# Shaping a minibinder against an HPt domain-containing protein

The starting design was a 70-residue helical minibinder that laid its second and third helices against an HPt domain-containing protein from the Patescibacteria group.

Target sequence: MEIDQKVKDLMDKLKKLEKGEPLDLSSDEDLSIAIMNLISIEEHLFFSAEKTGKVKFYQLLQEVREMRKELLKMIIKDYEGEAWCLSKHLLAASMRLMEVGTKALTRGEEKQAYDFFKKAYDLYNLFWGINLKVVKPEEINQNEIKKNKETPINYVKNDFLSNLSRIIGKMFDCCRE

Starting binder: GVREEAERILEEVLEIARRQYERGSPEASKAYMLARNIREIAEDVMRNGDAKLLRKLRELAEVFTRIFGN

Backbone model:
């Protein structure tokens, strides 16, 4: 019953997209954006706690963190230690780079702002790439990282993503030691 | 067998999605999310060997490939 409904829903989405119809792919994308906003609230609560000395902000931080963890589990169902933790950090870094880019834009530093926005978007897409590639994380992630290791650090358009993917691969190798 | 075919189909779907990522395609997040949904179904086939579900998985992957395979 549940798997049959999943198949039907997915086929409907695919066929709509194939026809060029507007498609709300949306609940997982919207959920990932909601998670990014919850992470921002966690950061705000941390700074509020430190600025005011009020322990209640740490208590609220803990409550938001638990809510965000539950929501992230709805996206990442087959998680493994480092991939699970890394996913949250990718969303957090993406949101933060978007904020840095926005501030640079306000100062009139357009080239730098657009570079930050591109990096923020690259991190968001890497979150999805890691999620997709964890079906067999030891095999799939290692193959992905080996391909990226073959490319020099001075790459043209995706140097940032290639370097990050290489660093992620080294993190997994290090944890085996 | 059924489980090996499901794994092969999933690997093809994941490779297509990875190419969208490597190209910097604006379609990359859609491809990843749909490939993730296909992965859930492929994992069920690999877990239980359900030949009827394998046929549905194959149909899903064919449509996915038509959309993103170029």
């Amino acid at each position: 019953m549940e798997i049959d409904q999943k198949v039907k829903d997915l086929m409907d989405k695919l066929k709509k997209l194939e026809k060029g119809e507007p498609l709300d792919l949306s609940s997982d994308e919207d959920l990932s954006i909601a998670i990014m906003n919850l992470i921002s609230i966690e950061e705000h609560l941390f700074f509020s706690a430190e600025k005011t000395g009020k322990v209640k902000f740490y208590q609220l931080l803990q409550e938001v963190r638990e809510m965000r963890k539950e929501l992230l589990k709805m996206i990442i169902k087959d998680y493994e230690g480092e991939a699970w933790c890394l996913s949250k950090h990718l969303l957090a870094a993406s949101m933060r780079l978007m904020e840095v880019g926005t501030k640079a834009l306000t100062r009139g530093e357009e080239k730098q702002a657009y570079d930050f926005f591109k990096k923020a978007y690259d991190l968001y897409n890497l979150f999805w790439g890691i999620n997709l590639k964890v079906v067999k994380p030891e095999e799939i992630n290692q193959n992905e990282i080996k391909k990226n290791k073959e490319t020099p650090i001075n790459y043209v358009k995706n140097d940032f993503l290639s370097n990050l993917s290489r660093i992620i691969g080294k993190m997994f190798d290090c944890c085996r030691e | 067998g059924v489980r090996e075919e499901a794994e092969r189909i999933l690997e093809e779907v994941l490779e297509i999605a990875r190419r969208q990522y490597e190209r910097g395609s604006p379609e990359a997040s859609k491809a990843y999310m749909l490939a993730r949904n296909i992965r859930e179904i492929a994992e069920d086939v690999m877990r239980n060997g359900d030949a009827k579900l394998l046929r549905k998985l194959r149909e899903l992957a064919e449509v996915f490939t038509r959309i993103f395979g170029n």

The binder's Leu34, Leu60, Val63, Phe64 and Ile67 gathered around the target's Leu14, with salt bridges on either side. Its Tyr21 and Tyr32 reached a second patch around the target's Asn125. All structures were predicted, and each mutation's effect was judged from the computed interface, not measured. Below, mutated residues are the binder's and their contact partners the target's.

1. The first candidate changed glutamate 27 to asparagine and methionine 33 to tryptophan, both in helix 2. Glu27 had no steady partner, while Met33 lay against Asp28, Glu29 and Trp128. Predicted affinity fell. The binder could not be placed reliably, leaving no contacts to implicate either mutation.

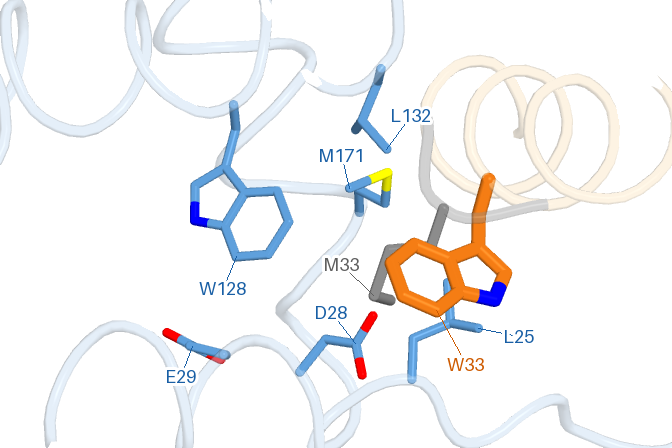
Methionine 33 to tryptophan near the target's Asp28, Glu29 and Trp128, with the old side chain gray, the new one orange and target residues blue. Throughout, dashed lines are the polar contacts of just the one model drawn; the discussion ignores those that don't recur across predictions.

2. Glutamate 27 to leucine was paired with aspartate 44 to glutamate; only Asp44 had a partner, Ile3. The modelled interface was about as good as before, and neither mutation was kept. Leu27 grazed Tyr121 and Glu44 stayed on Ile3, apparently adding little buried surface.

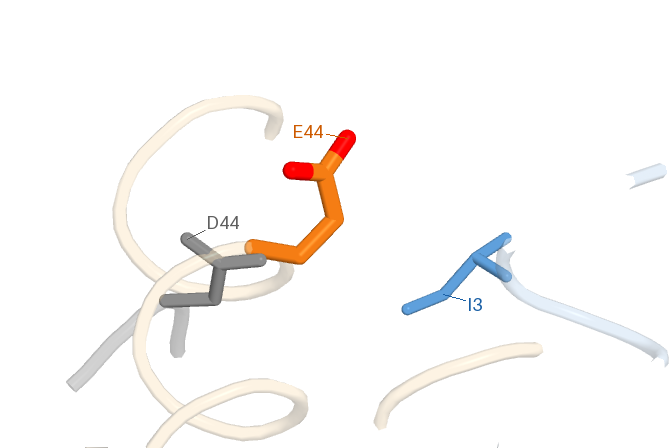
Aspartate 44 to glutamate beside the target's Ile3.

3. Leucine 34 to histidine altered a helix 2 residue resting on Leu14. This candidate was expected to be a weaker binder. No dependable pose emerged, but a polar ring probably suited these hydrophobic surroundings poorly.

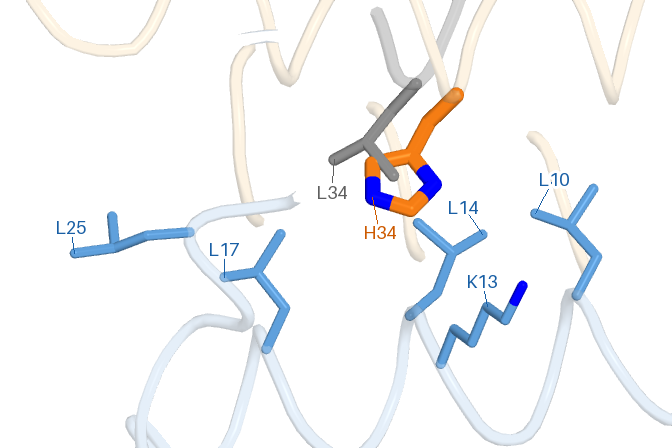
Leucine 34 to histidine among the target's Leu10, Leu14 and Leu17.

4. The same contact with Leu14 was varied by changing leucine 34 to phenylalanine. Predicted affinity held level, and leucine stayed. The ring reached Leu10, Lys13, Leu14, Leu17 and Leu23, but the binder's Leu60 and Phe64 came off Leu14, perhaps cancelling the gain.

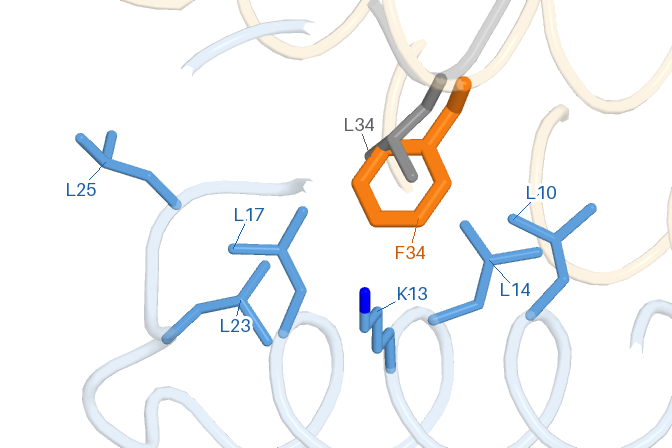
Leucine 34 to phenylalanine with the target's Leu10, Lys13, Leu14, Leu17 and Leu23.

5. In helix 3, leucine 60 to isoleucine reshaped a side chain covering Leu10, Met11 and Leu14. The prediction hardly moved, so the starting sequence remained the working design. Isoleucine held those partners and added Val7, consistent with a conservative hydrophobic exchange.

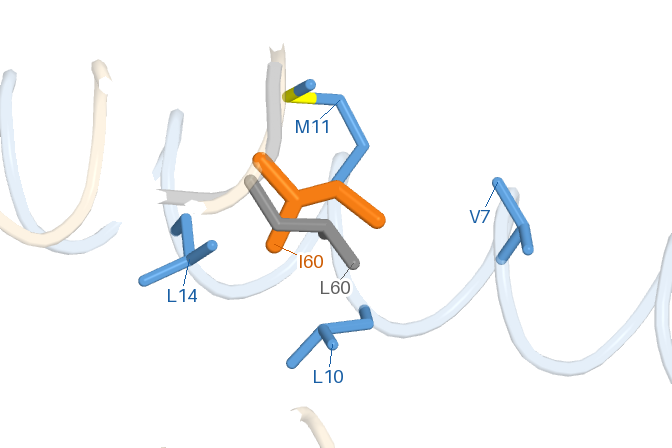
Leucine 60 to isoleucine against the target's Val7, Leu10, Met11 and Leu14.

6. Methionine 33 to tryptophan was combined with arginine 36 to tyrosine. Met33 had touched Asp28, Glu29 and Trp128; Arg36 had formed a salt bridge with Asp28 and a hydrogen bond to the Ile75 backbone, close to Lys77. The modelled interface improved, and this became the working design. In a shifted pose, Trp33 met Lys13, Leu23, Leu25 and Leu132, and Tyr36 lay along Lys77 and Lys133. The binder's Tyr21 left its patch to hydrogen-bond with Glu139. Broader packing and relief of repulsion from Lys77 may both have helped, though neither mutation was tested alone.

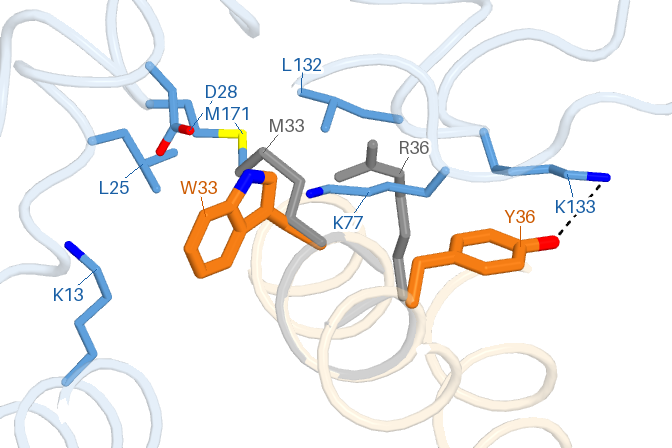
Methionine 33 to tryptophan and arginine 36 to tyrosine near the target's Leu25, Lys77 and Lys133, with the old binder laid onto the new pose.

7. Leucine 34 to phenylalanine and phenylalanine 64 to tyrosine changed two residues that shared Leu14. Predicted affinity dropped. Phe34 spread across neighbouring leucines, Tyr64 only brushed Leu14, and the binder moved, breaking its Tyr21 hydrogen bond. The added bulk may have crowded this patch.

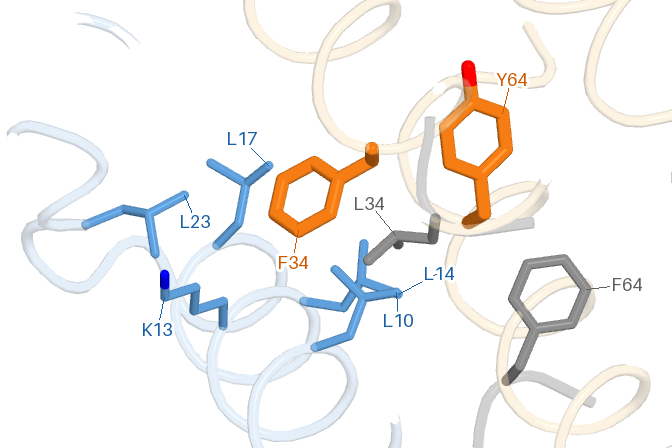
Leucine 34 to phenylalanine and phenylalanine 64 to tyrosine around the target's Leu14.

8. Lysine 56 to glutamine neutralised a helix 3 residue that paired with Asp4 and leaned on Val7. Expected binding was essentially unchanged, and lysine was retained. Glutamine kept only the Val7 contact, suggesting that the salt bridge contributed little.

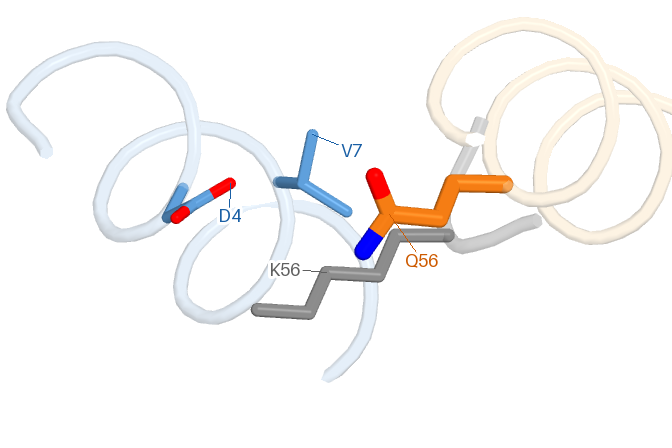
Lysine 56 to glutamine beside the target's Asp4 and Val7.

9. Glutamate 40 to aspartate came with glutamate 59 to tryptophan. Glu40 had bridged to Lys6 and Lys77, while Glu59 scarcely reached Met11. Predicted affinity stayed about the same, and the pair was not carried forward. Trp59 settled on Met11, but the shorter Asp40 paired only with Lys6, possibly an even trade.

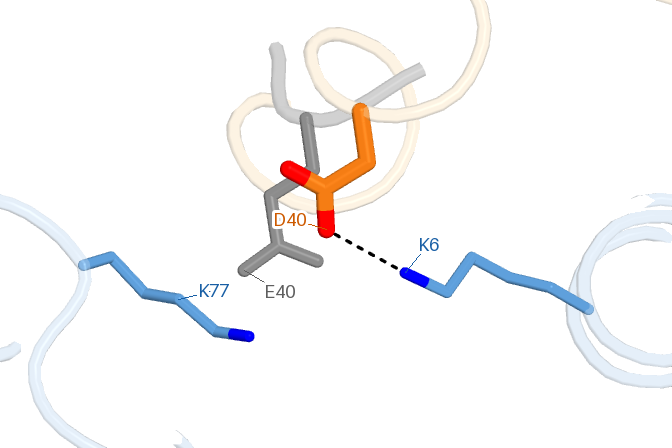
Glutamate 40 to aspartate near the target's Lys6 and Lys77.

10. Tyrosine 32 to tryptophan and leucine 60 to tryptophan replaced one residue lying on Lys133 and another covering Leu10, Met11 and Leu14. The modelled interface deteriorated sharply. No credible placement remained; an indole may have been too large at position 60, but either mutation could have been responsible.

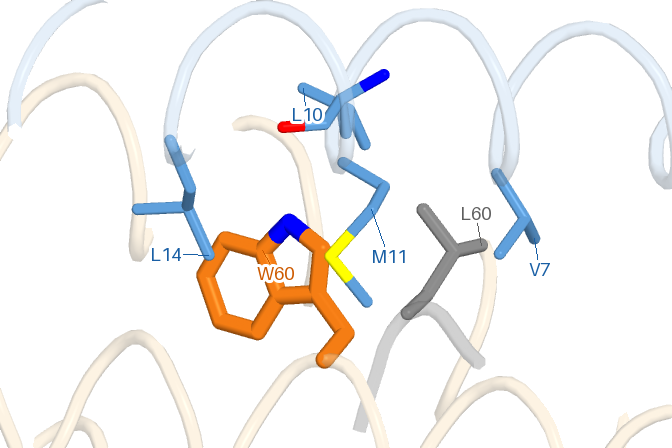
Leucine 60 to tryptophan with the target's Val7, Leu10, Met11 and Leu14.

11. Glutamate 59 to arginine reversed a charge at the fringe of Met11. A weaker binder was predicted. Arginine made equally little contact, while the pose shifted and the binder's Trp33 lost Leu132. The local contacts did not explain the decline.

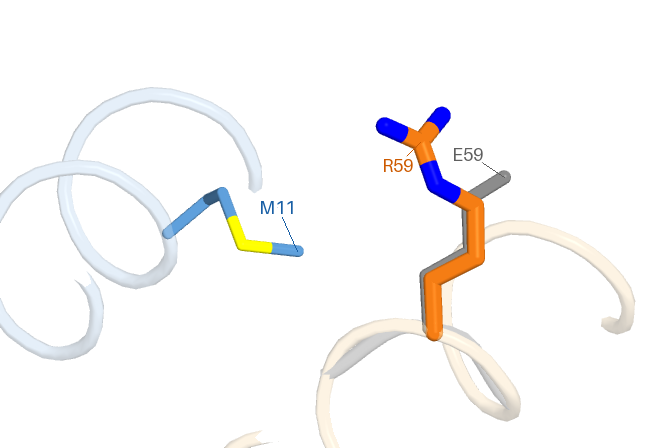
Glutamate 59 to arginine by the target's Met11, with the old binder superposed on the new pose.

12. Tyrosine 32 to leucine exchanged the helix 2 ring beside Lys133 for a branched side chain. Predicted affinity fell. Leu32 touched Val134 instead, and the binder's Tyr21 lost its bond to Glu139. A flat ring may have fitted better along the lysine's hydrocarbon stem.

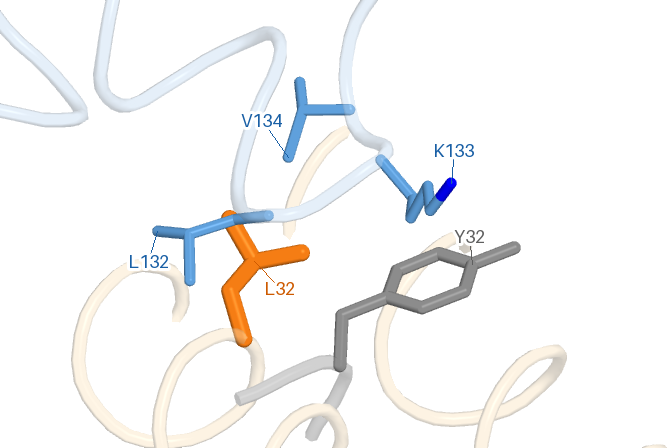
Tyrosine 32 to leucine near the target's Leu132, Lys133 and Val134.

13. Tyrosine 32 to isoleucine and glutamate 59 to aspartate revisited the Lys133 contact and the glancing one with Met11. The modelled interface deteriorated. The binder shifted, putting Ile32 on Trp128 and Val134, while Asp59 remained marginal. Loss of the ring was again a plausible cause, although it was not isolated here.

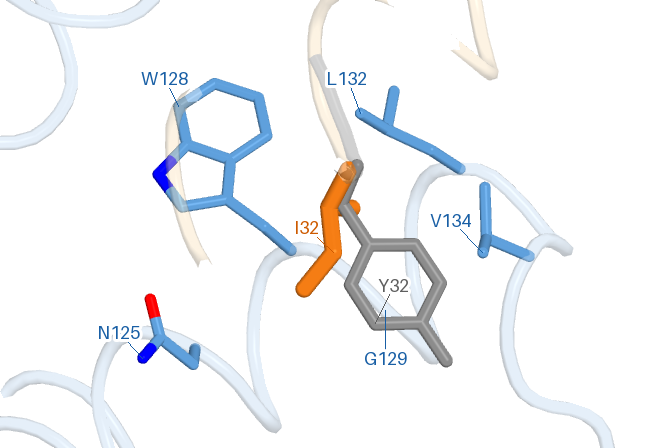
Tyrosine 32 to isoleucine near the target's Trp128 and Val134, with the old binder overlaid on the new pose.

14. Leucine 34 to phenylalanine, at the Leu14 contact, was now tried alone alongside the binder's Trp33 and Tyr36. The candidate was expected to bind more weakly. Phe34 found the same partners as before, but the pose moved and the binder's Tyr21, Lys30 and Tyr32 each lost a contact. Bulk tolerated next to Met33 was perhaps harder to accommodate next to tryptophan.

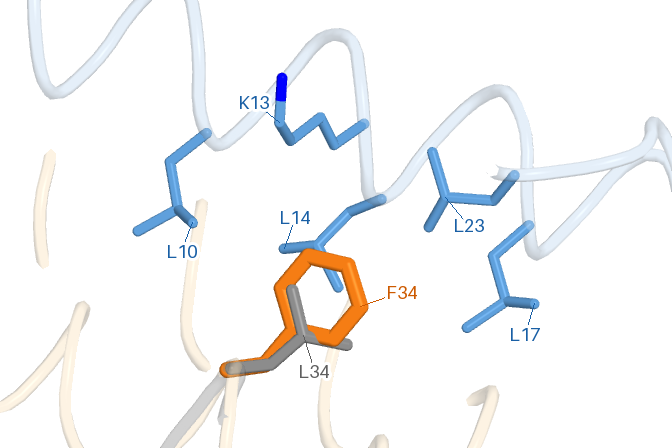
Leucine 34 to phenylalanine among the target's Leu10, Leu14 and Leu23, with the old binder aligned to the new pose.

15. Serine 29 to glycine removed a small helix 2 side chain that rested on Met171. Predicted affinity rose greatly, and the mutation joined the working design. Gly29 lightly touched Leu132, Ile167, Ile168 and Met171, while the binder's Tyr21 traded its Glu139 hydrogen bond for packing against Leu164, Ile167 and Ile168. Glycine usually costs helix stability, but here it probably let a hydrophobic target helix approach without burying a hydroxyl.

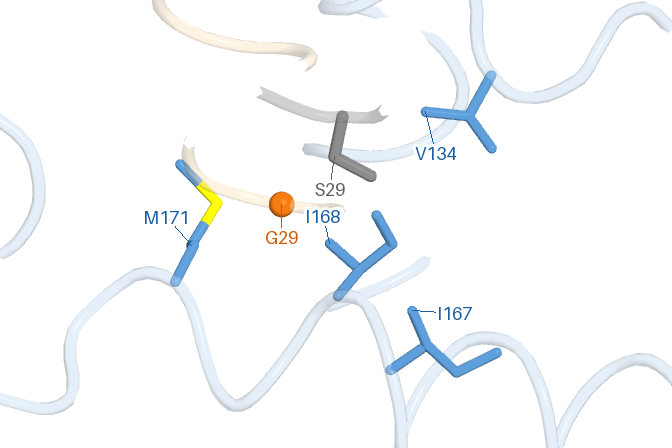
Serine 29 to glycine facing the target's Val134, Ile167, Ile168 and Met171.

16. Tyrosine 21 to arginine, in helix 1, was coupled with aspartate 44 to proline. Tyr21 had nestled among Val134, Leu164, Ile167 and Ile168, and Asp44 against Ile3. The modelled interface worsened. Arg21 lay on Lys133, near the like charge of Lys136, and Pro44 hardly reached Ile3. Lost packing, repulsion and proline's strain on helix 2 could each have contributed.

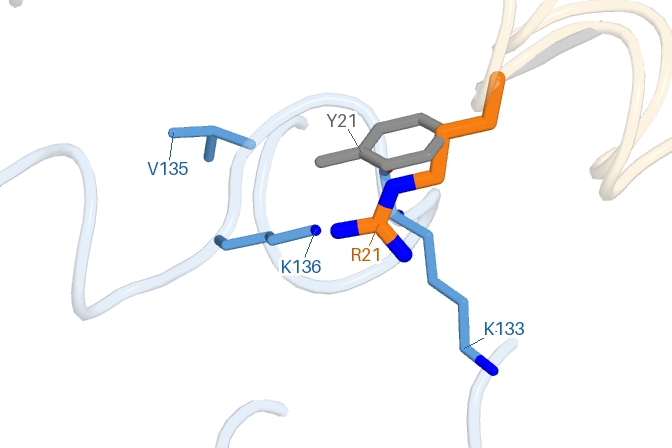
Tyrosine 21 to arginine near the target's Lys133, Val135 and Lys136, with the old binder laid onto the new pose.

The best design was candidate 15, which carried serine 29 to glycine, methionine 33 to tryptophan and arginine 36 to tyrosine. Its interface was confidently modelled, and it was expected to be a much stronger binder than the start.

Final binder: GVREEAERILEEVLEIARRQYERGSPEAGKAYWLAYNIREIAEDVMRNGDAKLLRKLRELAEVFTRIFGN

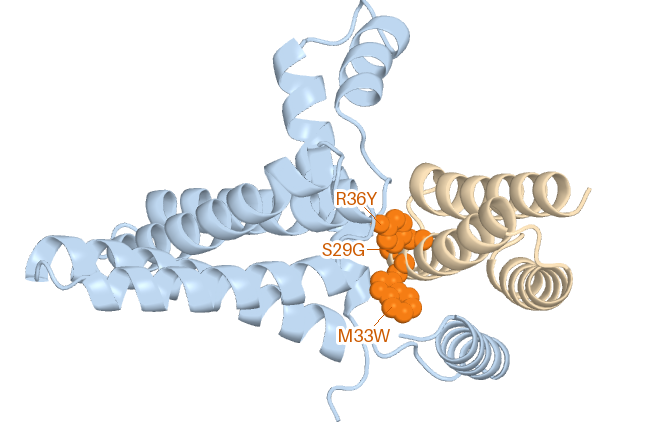
The whole final complex, with the target pale blue, the binder pale orange and side chains that differ from the start as orange spheres.

The predictions favored a binder covering two hydrophobic surfaces. On one, its Leu34, Leu60, Val63, Phe64 and Ile67 enclosed the target's Leu14, with medium-sized aliphatic side chains suiting positions 34 and 60. On the other, glycine at 29 apparently made room for the binder's Tyr21 to reach the target's Leu164, Ile167 and Ile168. Aromatic residues filled out the site: Tyr32 on Leu132 and Val134, Trp33 against Leu25 and Met171 with a hydrogen bond to Asp28, and Tyr36 along Lys77 and Lys133. The binder's Glu40, Lys56 and Arg66 supplied flanking salt bridges, of which Lys56's seemed dispensable. The predictions disfavored histidine at 34, phenylalanine there once Trp33 and Tyr36 were present, leucine at 32 and arginine at 59. They also went against tryptophans at 32 and 60 together, and arginine at 21 combined with proline at 44.